# Mutating a minibinder against a bacterial DUF4440 domain-containing protein

Target sequence: MPGKNRMVQWGIISALILTMSVFAWNYGASAADQAPDQAMRSFIDAVVRKDKSAILSFFSPSSPWQYLGYEIGTGKIVANKMVKYEVMAKDFAAKKGWYGFFFDEPNGYTFRVNFRQGEMWKKKGPNTFVCPQSDSGNTYVTWKPEGGKWVIQRIGETGP

Starting binder sequence: SEEAFAKAMRKLLRSKDPVERILAFRRMAYILARMGVDEARELFNRQMERHAGLADPEYLEKVRRQMQVIFERMAAREAAQ

This is the structural model for those sequences.
Amino acid sequence: MPGKNRMVQWGIISALILTMSVFAWNYGASAADQAPDQAMRSFIDAVVRKDKSAILSFFSPSSPWQYLGYEIGTGKIVANKMVKYEVMAKDFAAKKGWYGFFFDEPNGYTFRVNFRQGEMWKKKGPNTFVCPQSDSGNTYVTWKPEGGKWVIQRIGETGP
Amino acid sequence: SEEAFAKAMRKLLRSKDPVERILAFRRMAYILARMGVDEARELFNRQMERHAGLADPEYLEKVRRQMQVIFERMAAREAAQ
Repeated sequence: MPGKNRMVQWGIISALILTMSVFAWNYGASAADQAPDQAMRSFIDAVVRKDKSAILSFFSPSSPWQYLGYEIGTGKIVANKMVKYEVMAKDFAAKKGWYGFFFDEPNGYTFRVNFRQGEMWKKKGPNTFVCPQSDSGNTYVTWKPEGGKWVIQRIGETGP
Repeated sequence: SEEAFAKAMRKLLRSKDPVERILAFRRMAYILARMGVDEARELFNRQMERHAGLADPEYLEKVRRQMQVIFERMAAREAAQ
């Protein structure tokens, strides 16, 4: 009478499925579930040290990051550029383009001094930091988890 | 220096790349933030007058409106000191 064992089979199958689901959930948890606060501090420290290799390590080699420009007053997006890792690495080696973005003024001041003065970089969401009172307007850094670490997804700036 | 400001303004007004325009504007704001607000307004107005021919009037007016936000922030900071 095979029908009498169906209740036991479903119970065992259900228990196995539930057990595997709980295990997969717990096993899938990673360091990327932590907040990006330490990554943000480490990034700013790398900029302060002018450590090109460390700075680049906060950007994904496989997915580009986004530069957004916001119009002062309206918040409209007036610049939107996807930046590949290879472009960043080439610019850093040549000390041009996106290298100057981090080290030429005003951003050399924004990334380097304002964080060190303790209060200029504020958390504005789970993964977003803002420097709202920089001399040049607001700057935003947004982080994303990728492959067990945090990488920069987006840098936003206000301007015309 | 006024020459550094003028260089940034020419890039702001000549460039067709929105990223270059934002960075030039922010460079200008950085330079102005290191002086008193009245001196900053005078420098900006003088250089805008000199360079007005580099961009259409609508864009020049946009730059003026957005720089006014910076001047208002500077004035508020001075008043709080």

All structures and binding outcomes here are computational predictions, and none has been measured.

## Leu12Tyr, Arg73Ala and Arg77His

Binder Leu12, in helix 1, grazes target Pro160. In helix 4, Arg73 brushes the target near Ser134, and Arg77 forms a salt bridge with target Asp135. With all three mutated, the modelled interface deteriorates sharply from the starting baseline. No reliable complex is predicted. Losing the salt bridge may contribute, since histidine is shorter and mostly uncharged.

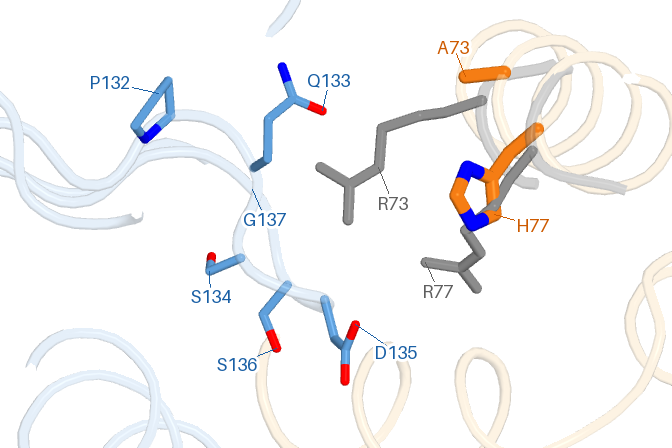
Arg73Ala and Arg77His overlaid on the baseline pose near target Ser134 and Asp135, with old side chains gray, new ones orange and target residues blue. Only one of the repeated predictions is pictured each time, with dashes for its possible hydrogen bonds; the discussion ignores those that don't recur across predictions.

## Arg26Lys

Arg26, in binder helix 2, pairs with target Glu157 and hydrogen bonds to Ser136, Asn138, Thr139 and Thr158. The modelled interface deteriorates with lysine. The salt bridge and Thr139 bond survive, and a bond to target Asn107 appears, but the backbone hydrogen bonds vanish. Charge alone probably cannot replace arginine's branched array of donors.

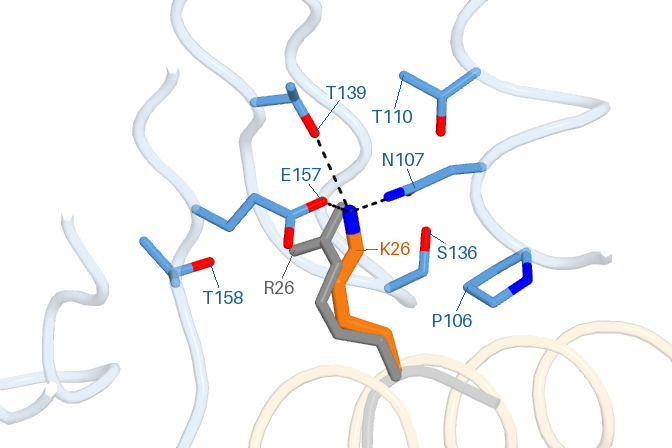
Arg26Lys among target Asn107, Ser136, Thr139 and Glu157.

## Ile22Val

Binder Ile22, in helix 2, rests against target Gly69 and Gly159. Trimming it to valine improves the modelled interface, and this variant becomes the baseline. Val22 keeps the Gly69 contact, while helix 4 gains packing against target Glu71 and Ile72. The smaller side chain may let the binder settle more snugly.

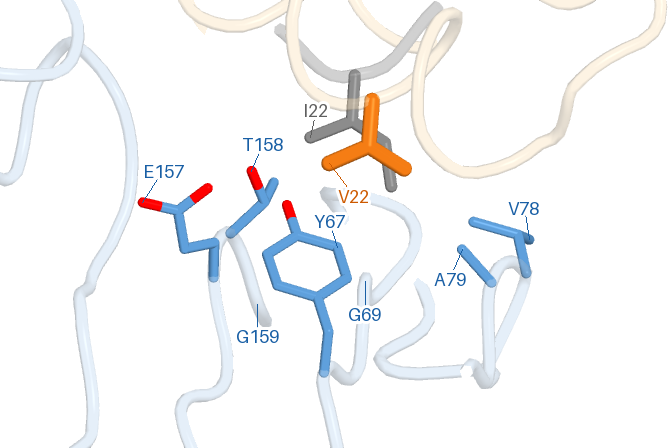
Ile22Val beside target Gly69 and Gly159.

## Val19Phe, Leu23Asn and Tyr30His

Along binder helix 2, Val19 meets target Tyr67 and Lys81, Leu23 meets Phe101, and Tyr30 meets Glu105, Pro106 and Tyr109. Under these mutations the modelled interface deteriorates. Phe19 additionally reaches target Trp98 and Phe101, and His30 retains tyrosine's partners, but Asn23 loses Phe101. A short polar residue facing this aromatic patch is a plausible cause, though it is not tested alone.

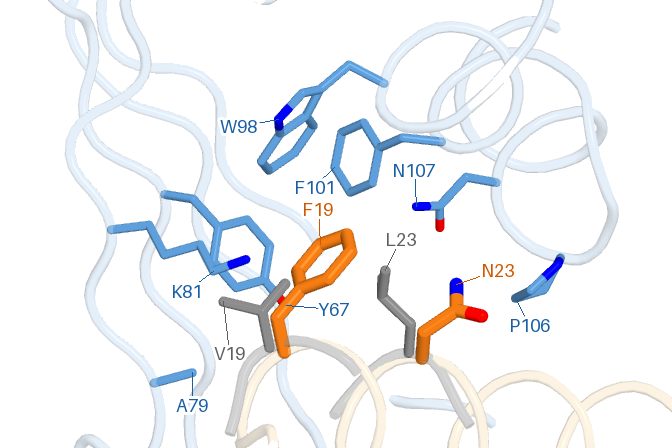
Val19Phe and Leu23Asn near target Tyr67, Trp98 and Phe101.

## Phe25Leu, Arg27Met and Gln66Arg

Binder Phe25 (helix 2) and Gln66 (helix 4) both lean on target Ile72, with Gln66 also touching Glu71. Binder Arg27 skims target Glu105 and Pro106. The modelled interface deteriorates severely, leaving no dependable binding arrangement from which to tell the three effects apart.

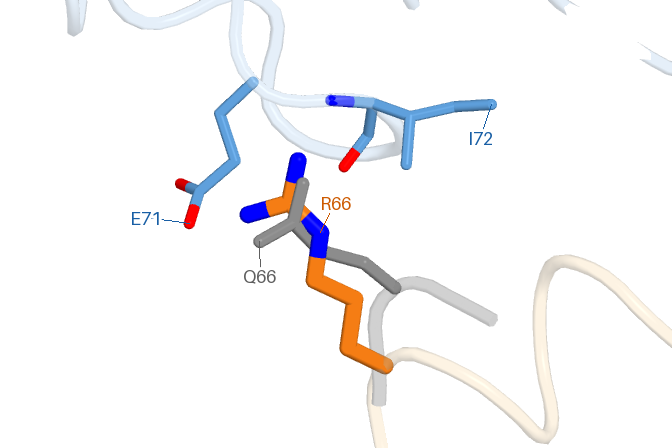
Gln66Arg overlaid on the baseline pose beside target Glu71 and Ile72.

## Arg27Met

This variant changes only Arg27, the helix 2 residue lightly touching target Glu105 and Pro106. Again the modelled interface deteriorates sharply, with no convincing complex, so this mutation could by itself account for the previous result. Such slight contacts do not explain the loss, although longer-range attraction to Glu105 may matter.

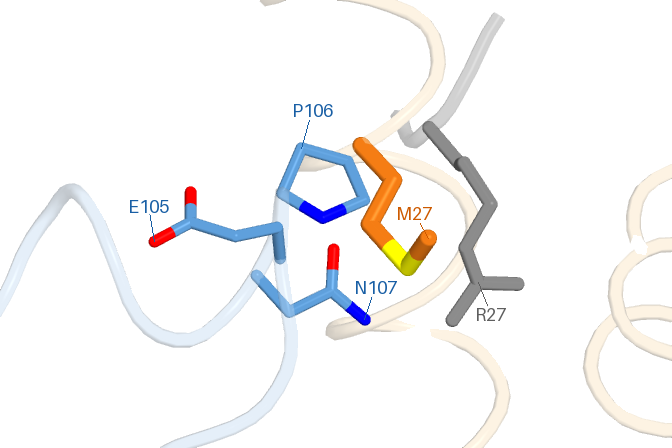
Arg27Met overlaid on the baseline pose near target Glu105 and Pro106.

## Arg73Phe

In the baseline, Arg73 of binder helix 4 lies against target Ile72. Phenylalanine brings a large deterioration in the modelled interface, and the binder's placement becomes uncertain. A rigid, uncharged ring may be poorly suited to a site that also borders acidic target Asp135.

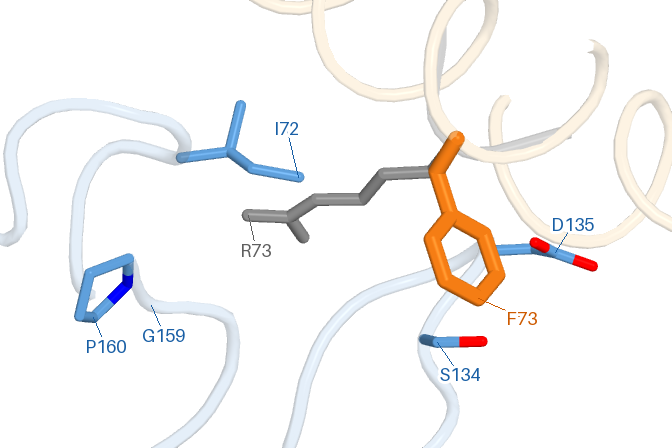
Arg73Phe overlaid on the baseline pose near target Ile72 and Asp135.

## Val22Phe

Binder Val22 sits on target Gly69. With phenylalanine here, the modelled interface is about as good as before, so valine stays. The ring spreads across target strand residues including Tyr67, Val78 and Glu157, but binder Pro18, Ala29 and Arg73 each lose packing. The gains and losses appear to cancel.

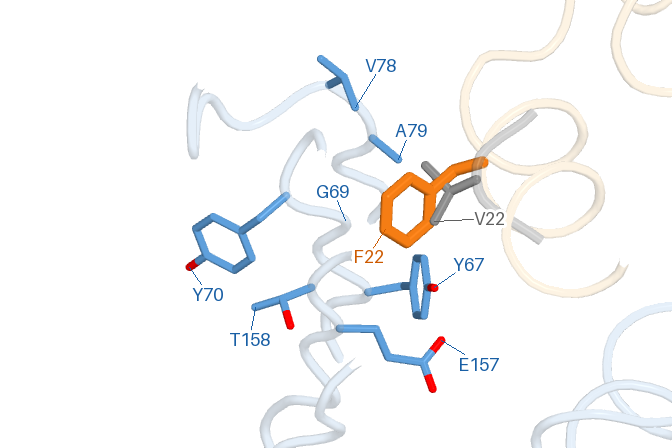
Val22Phe among target Tyr67, Gly69, Val78 and Glu157.

## Leu23Phe, Tyr30Gly and Ile70Val

Binder Leu23 contacts target Phe101, Tyr30 engages Glu105, Pro106 and Tyr109, and Ile70, in helix 4, touches Ile72. The modelled interface holds roughly steady, and the baseline is kept. Phe23 adds target Tyr67 and Trp98, while Gly30 and Val70 make only glancing contact. Extra aromatic packing may offset the missing tyrosine.

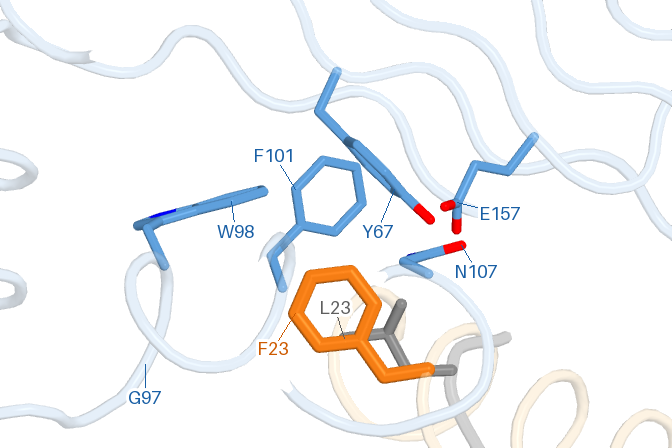
Leu23Phe facing target Tyr67, Trp98 and Phe101.

## Arg26Leu, Gln66His and Ile70His

Binder Arg26 holds the polar network around target Glu157, while Gln66 and Ile70 flank target Ile72. Replacing all three makes the modelled interface deteriorate drastically, and no trustworthy arrangement emerges. Leucine's inability to form the salt bridge is a likely factor, but the histidines may contribute.

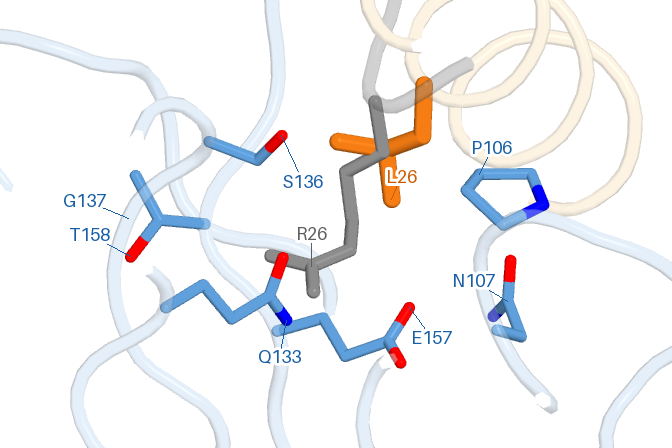
Arg26Leu near target Ser136 and Glu157.

## Gln66Phe

Binder Gln66 lies along the target loop at Glu71 and Ile72. The modelled interface deteriorates greatly on this single mutation. The binder has no well-defined placement, perhaps because a bulky ring crowds the loop and offers its backbone no polar partner.

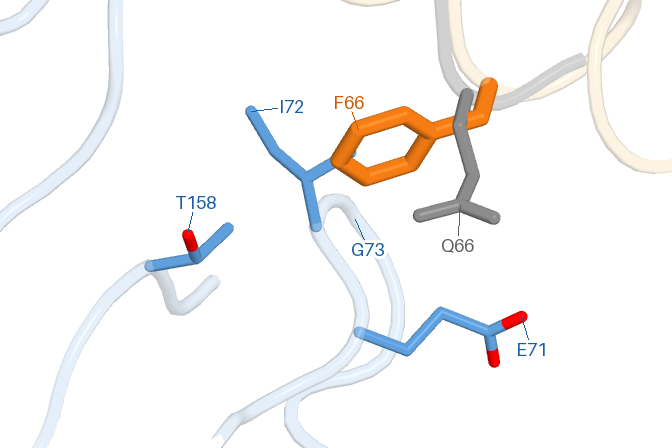
Gln66Phe overlaid on the baseline pose beside target Glu71 and Ile72.

## Pro18Asn, Leu23Gln and Arg73Gln

Binder Pro18, in helix 2, touches target Ala79, while Leu23 and Arg73 touch target Phe101 and Ile72 respectively. In this variant the modelled interface deteriorates. Asn18 adds a hydrogen bond to the target's Val78 backbone and Gln23 keeps Phe101, but Gln73 has no lasting contact. Losing arginine, or adding polarity at position 23, may outweigh the new bond.

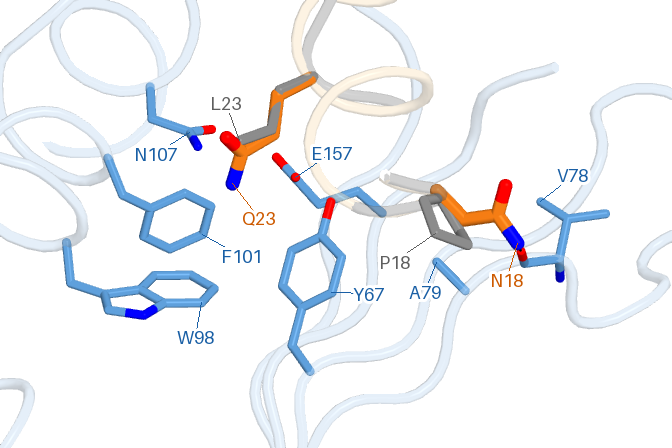
Leu23Gln and Pro18Asn near target Val78, Ala79 and Phe101.

## Phe25Met, Gln66Glu and Ile70Val

Binder Phe25, Gln66 and Ile70 surround target Ile72, and Gln66 also meets Glu71. The modelled interface improves greatly, and all three mutations join the baseline.

Glu66 keeps its packing and hydrogen bonds to the Ile72 backbone, while Met25 only grazes that residue. Val70 spans target Ile72 and Asp135, and binder Arg73 moves over to bond with the Asp135 backbone, although binder Lys62 loses its salt bridge to Glu71. Less bulk around Ile72 may allow these backbone bonds to form, but no single mutation can take the credit.

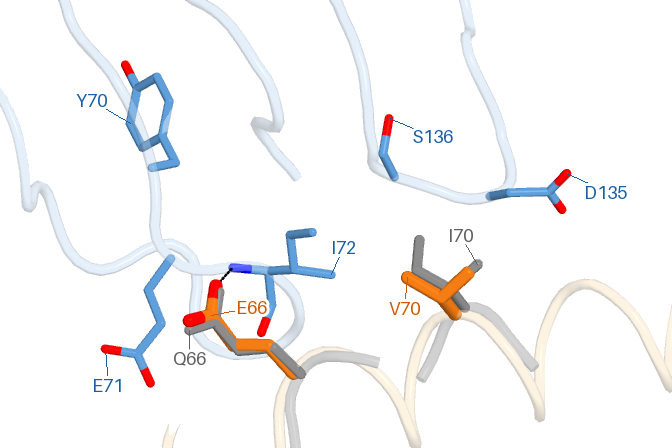
Gln66Glu and Ile70Val beside target Glu71, Ile72 and Asp135.

## Ala29Ile

Ala29, in binder helix 2, just reaches target Ser136. Isoleucine leaves the modelled interface essentially unchanged and is not adopted. It packs against target Asp135 and Ser136 as binder Val70 lets go of Asp135, suggesting an even trade.

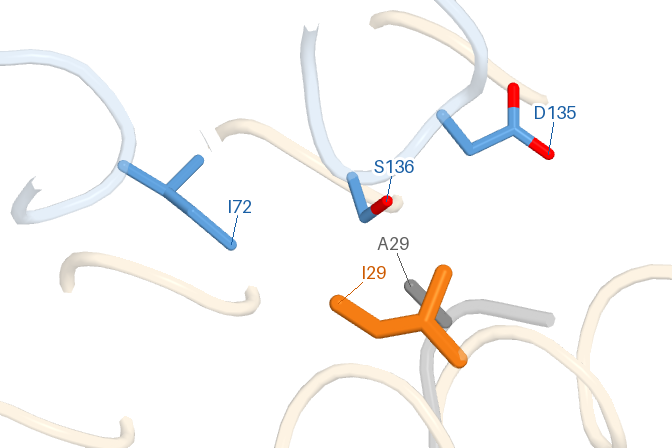
Ala29Ile beside target Asp135 and Ser136.

## Pro18Phe, Ala33Asp and Val70Met

Binder Pro18 rests on target Ala79, Ala33 in helix 2 brushes Asp135, and Val70 touches Ile72 and Asp135. Here the modelled interface deteriorates steeply. Phe18 makes broad contact with the target's strands, but the binder shifts: Val19, Val22 and Arg26 lose packing, and Asp33 and Met70 are largely disengaged. Added bulk may displace the helices, and target Asp135 may repel Asp33.

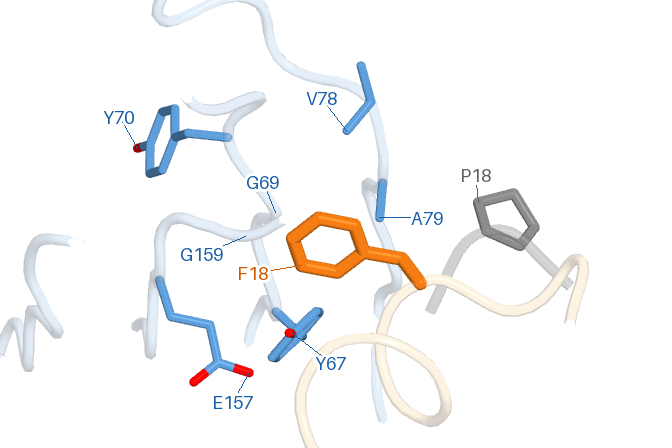
Pro18Phe among target Tyr67, Val78 and Ala79.

## Arg27Tyr, Lys62Gln and Val70Ala

Binder Arg27 now hydrogen bonds to the target's Glu105 backbone. In helix 4, Lys62 touches target Glu71, and Val70 sits between Ile72 and Asp135. The modelled interface deteriorates heavily, with no credible complex. The result echoes Arg27Met, making the lost arginine a suspect, though the other mutations are not cleared.

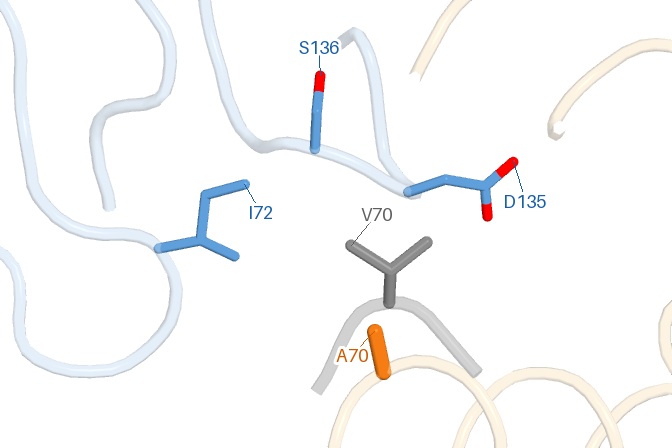
Val70Ala overlaid on the baseline pose near target Ile72 and Asp135.

## Ala40Gly

Ala40, in binder helix 3, makes no persistent contact with the target. With glycine, the modelled interface deteriorates. Gly40 also stays clear, yet binder Arg26 trades target Pro106, Thr110 and Thr158 for Ser136. Local contacts offer no explanation, but glycine may loosen the helix that supports the binding face.

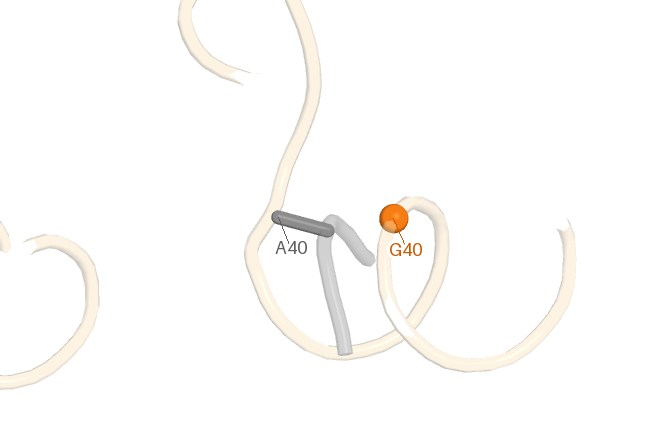
Ala40Gly, with no target residue close enough to draw.

## What this target wants from a binder

The best design carries Ile22Val, Phe25Met, Gln66Glu and Ile70Val. Its modelled interface is confidently predicted and greatly improved over the start.

Best sequence: SEEAFAKAMRKLLRSKDPVERVLAMRRMAYILARMGVDEARELFNRQMERHAGLADPEYLEKVRREMQVVFERMAAREAAQ

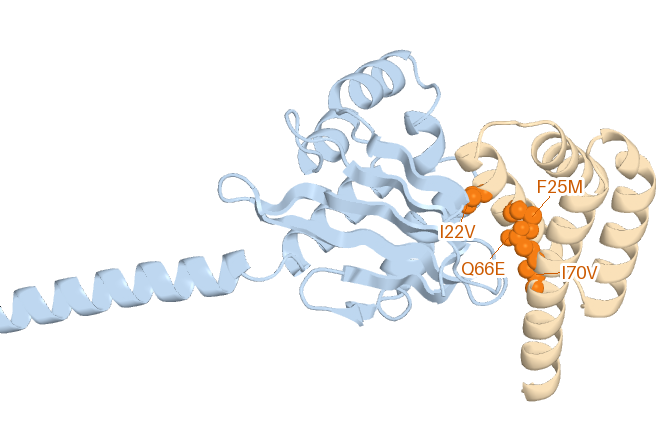
The whole final complex, with the target pale blue, the binder pale orange and the mutated side chains as orange spheres.

Binder helices 2 and 4 carry the interface. On helix 2, the predictions favor arginine at 26 for target Glu157 and at 27 for the Glu105 backbone. They prefer valine to isoleucine at 22, over target Gly69, with phenylalanine tolerated. Hydrophobic residues at 19 and 23 appear to suit target Tyr67, Trp98 and Phe101. Binder Tyr30 covers target Pro106 and Tyr109, although one combination does about as well without it.

On helix 4, the predictions favor Glu66 and Val70, together with Met25 from helix 2, around target Ile72. Binder Arg73 and Arg77 supply a backbone hydrogen bond and a salt bridge to target Asp135.

The predictions argue against replacing these arginines, or introducing phenylalanine at 66 or glycine at 40. They also give little reason to add bulk just to gain contacts, since larger side chains at 22 and 29 cost packing elsewhere and bring no net predicted benefit.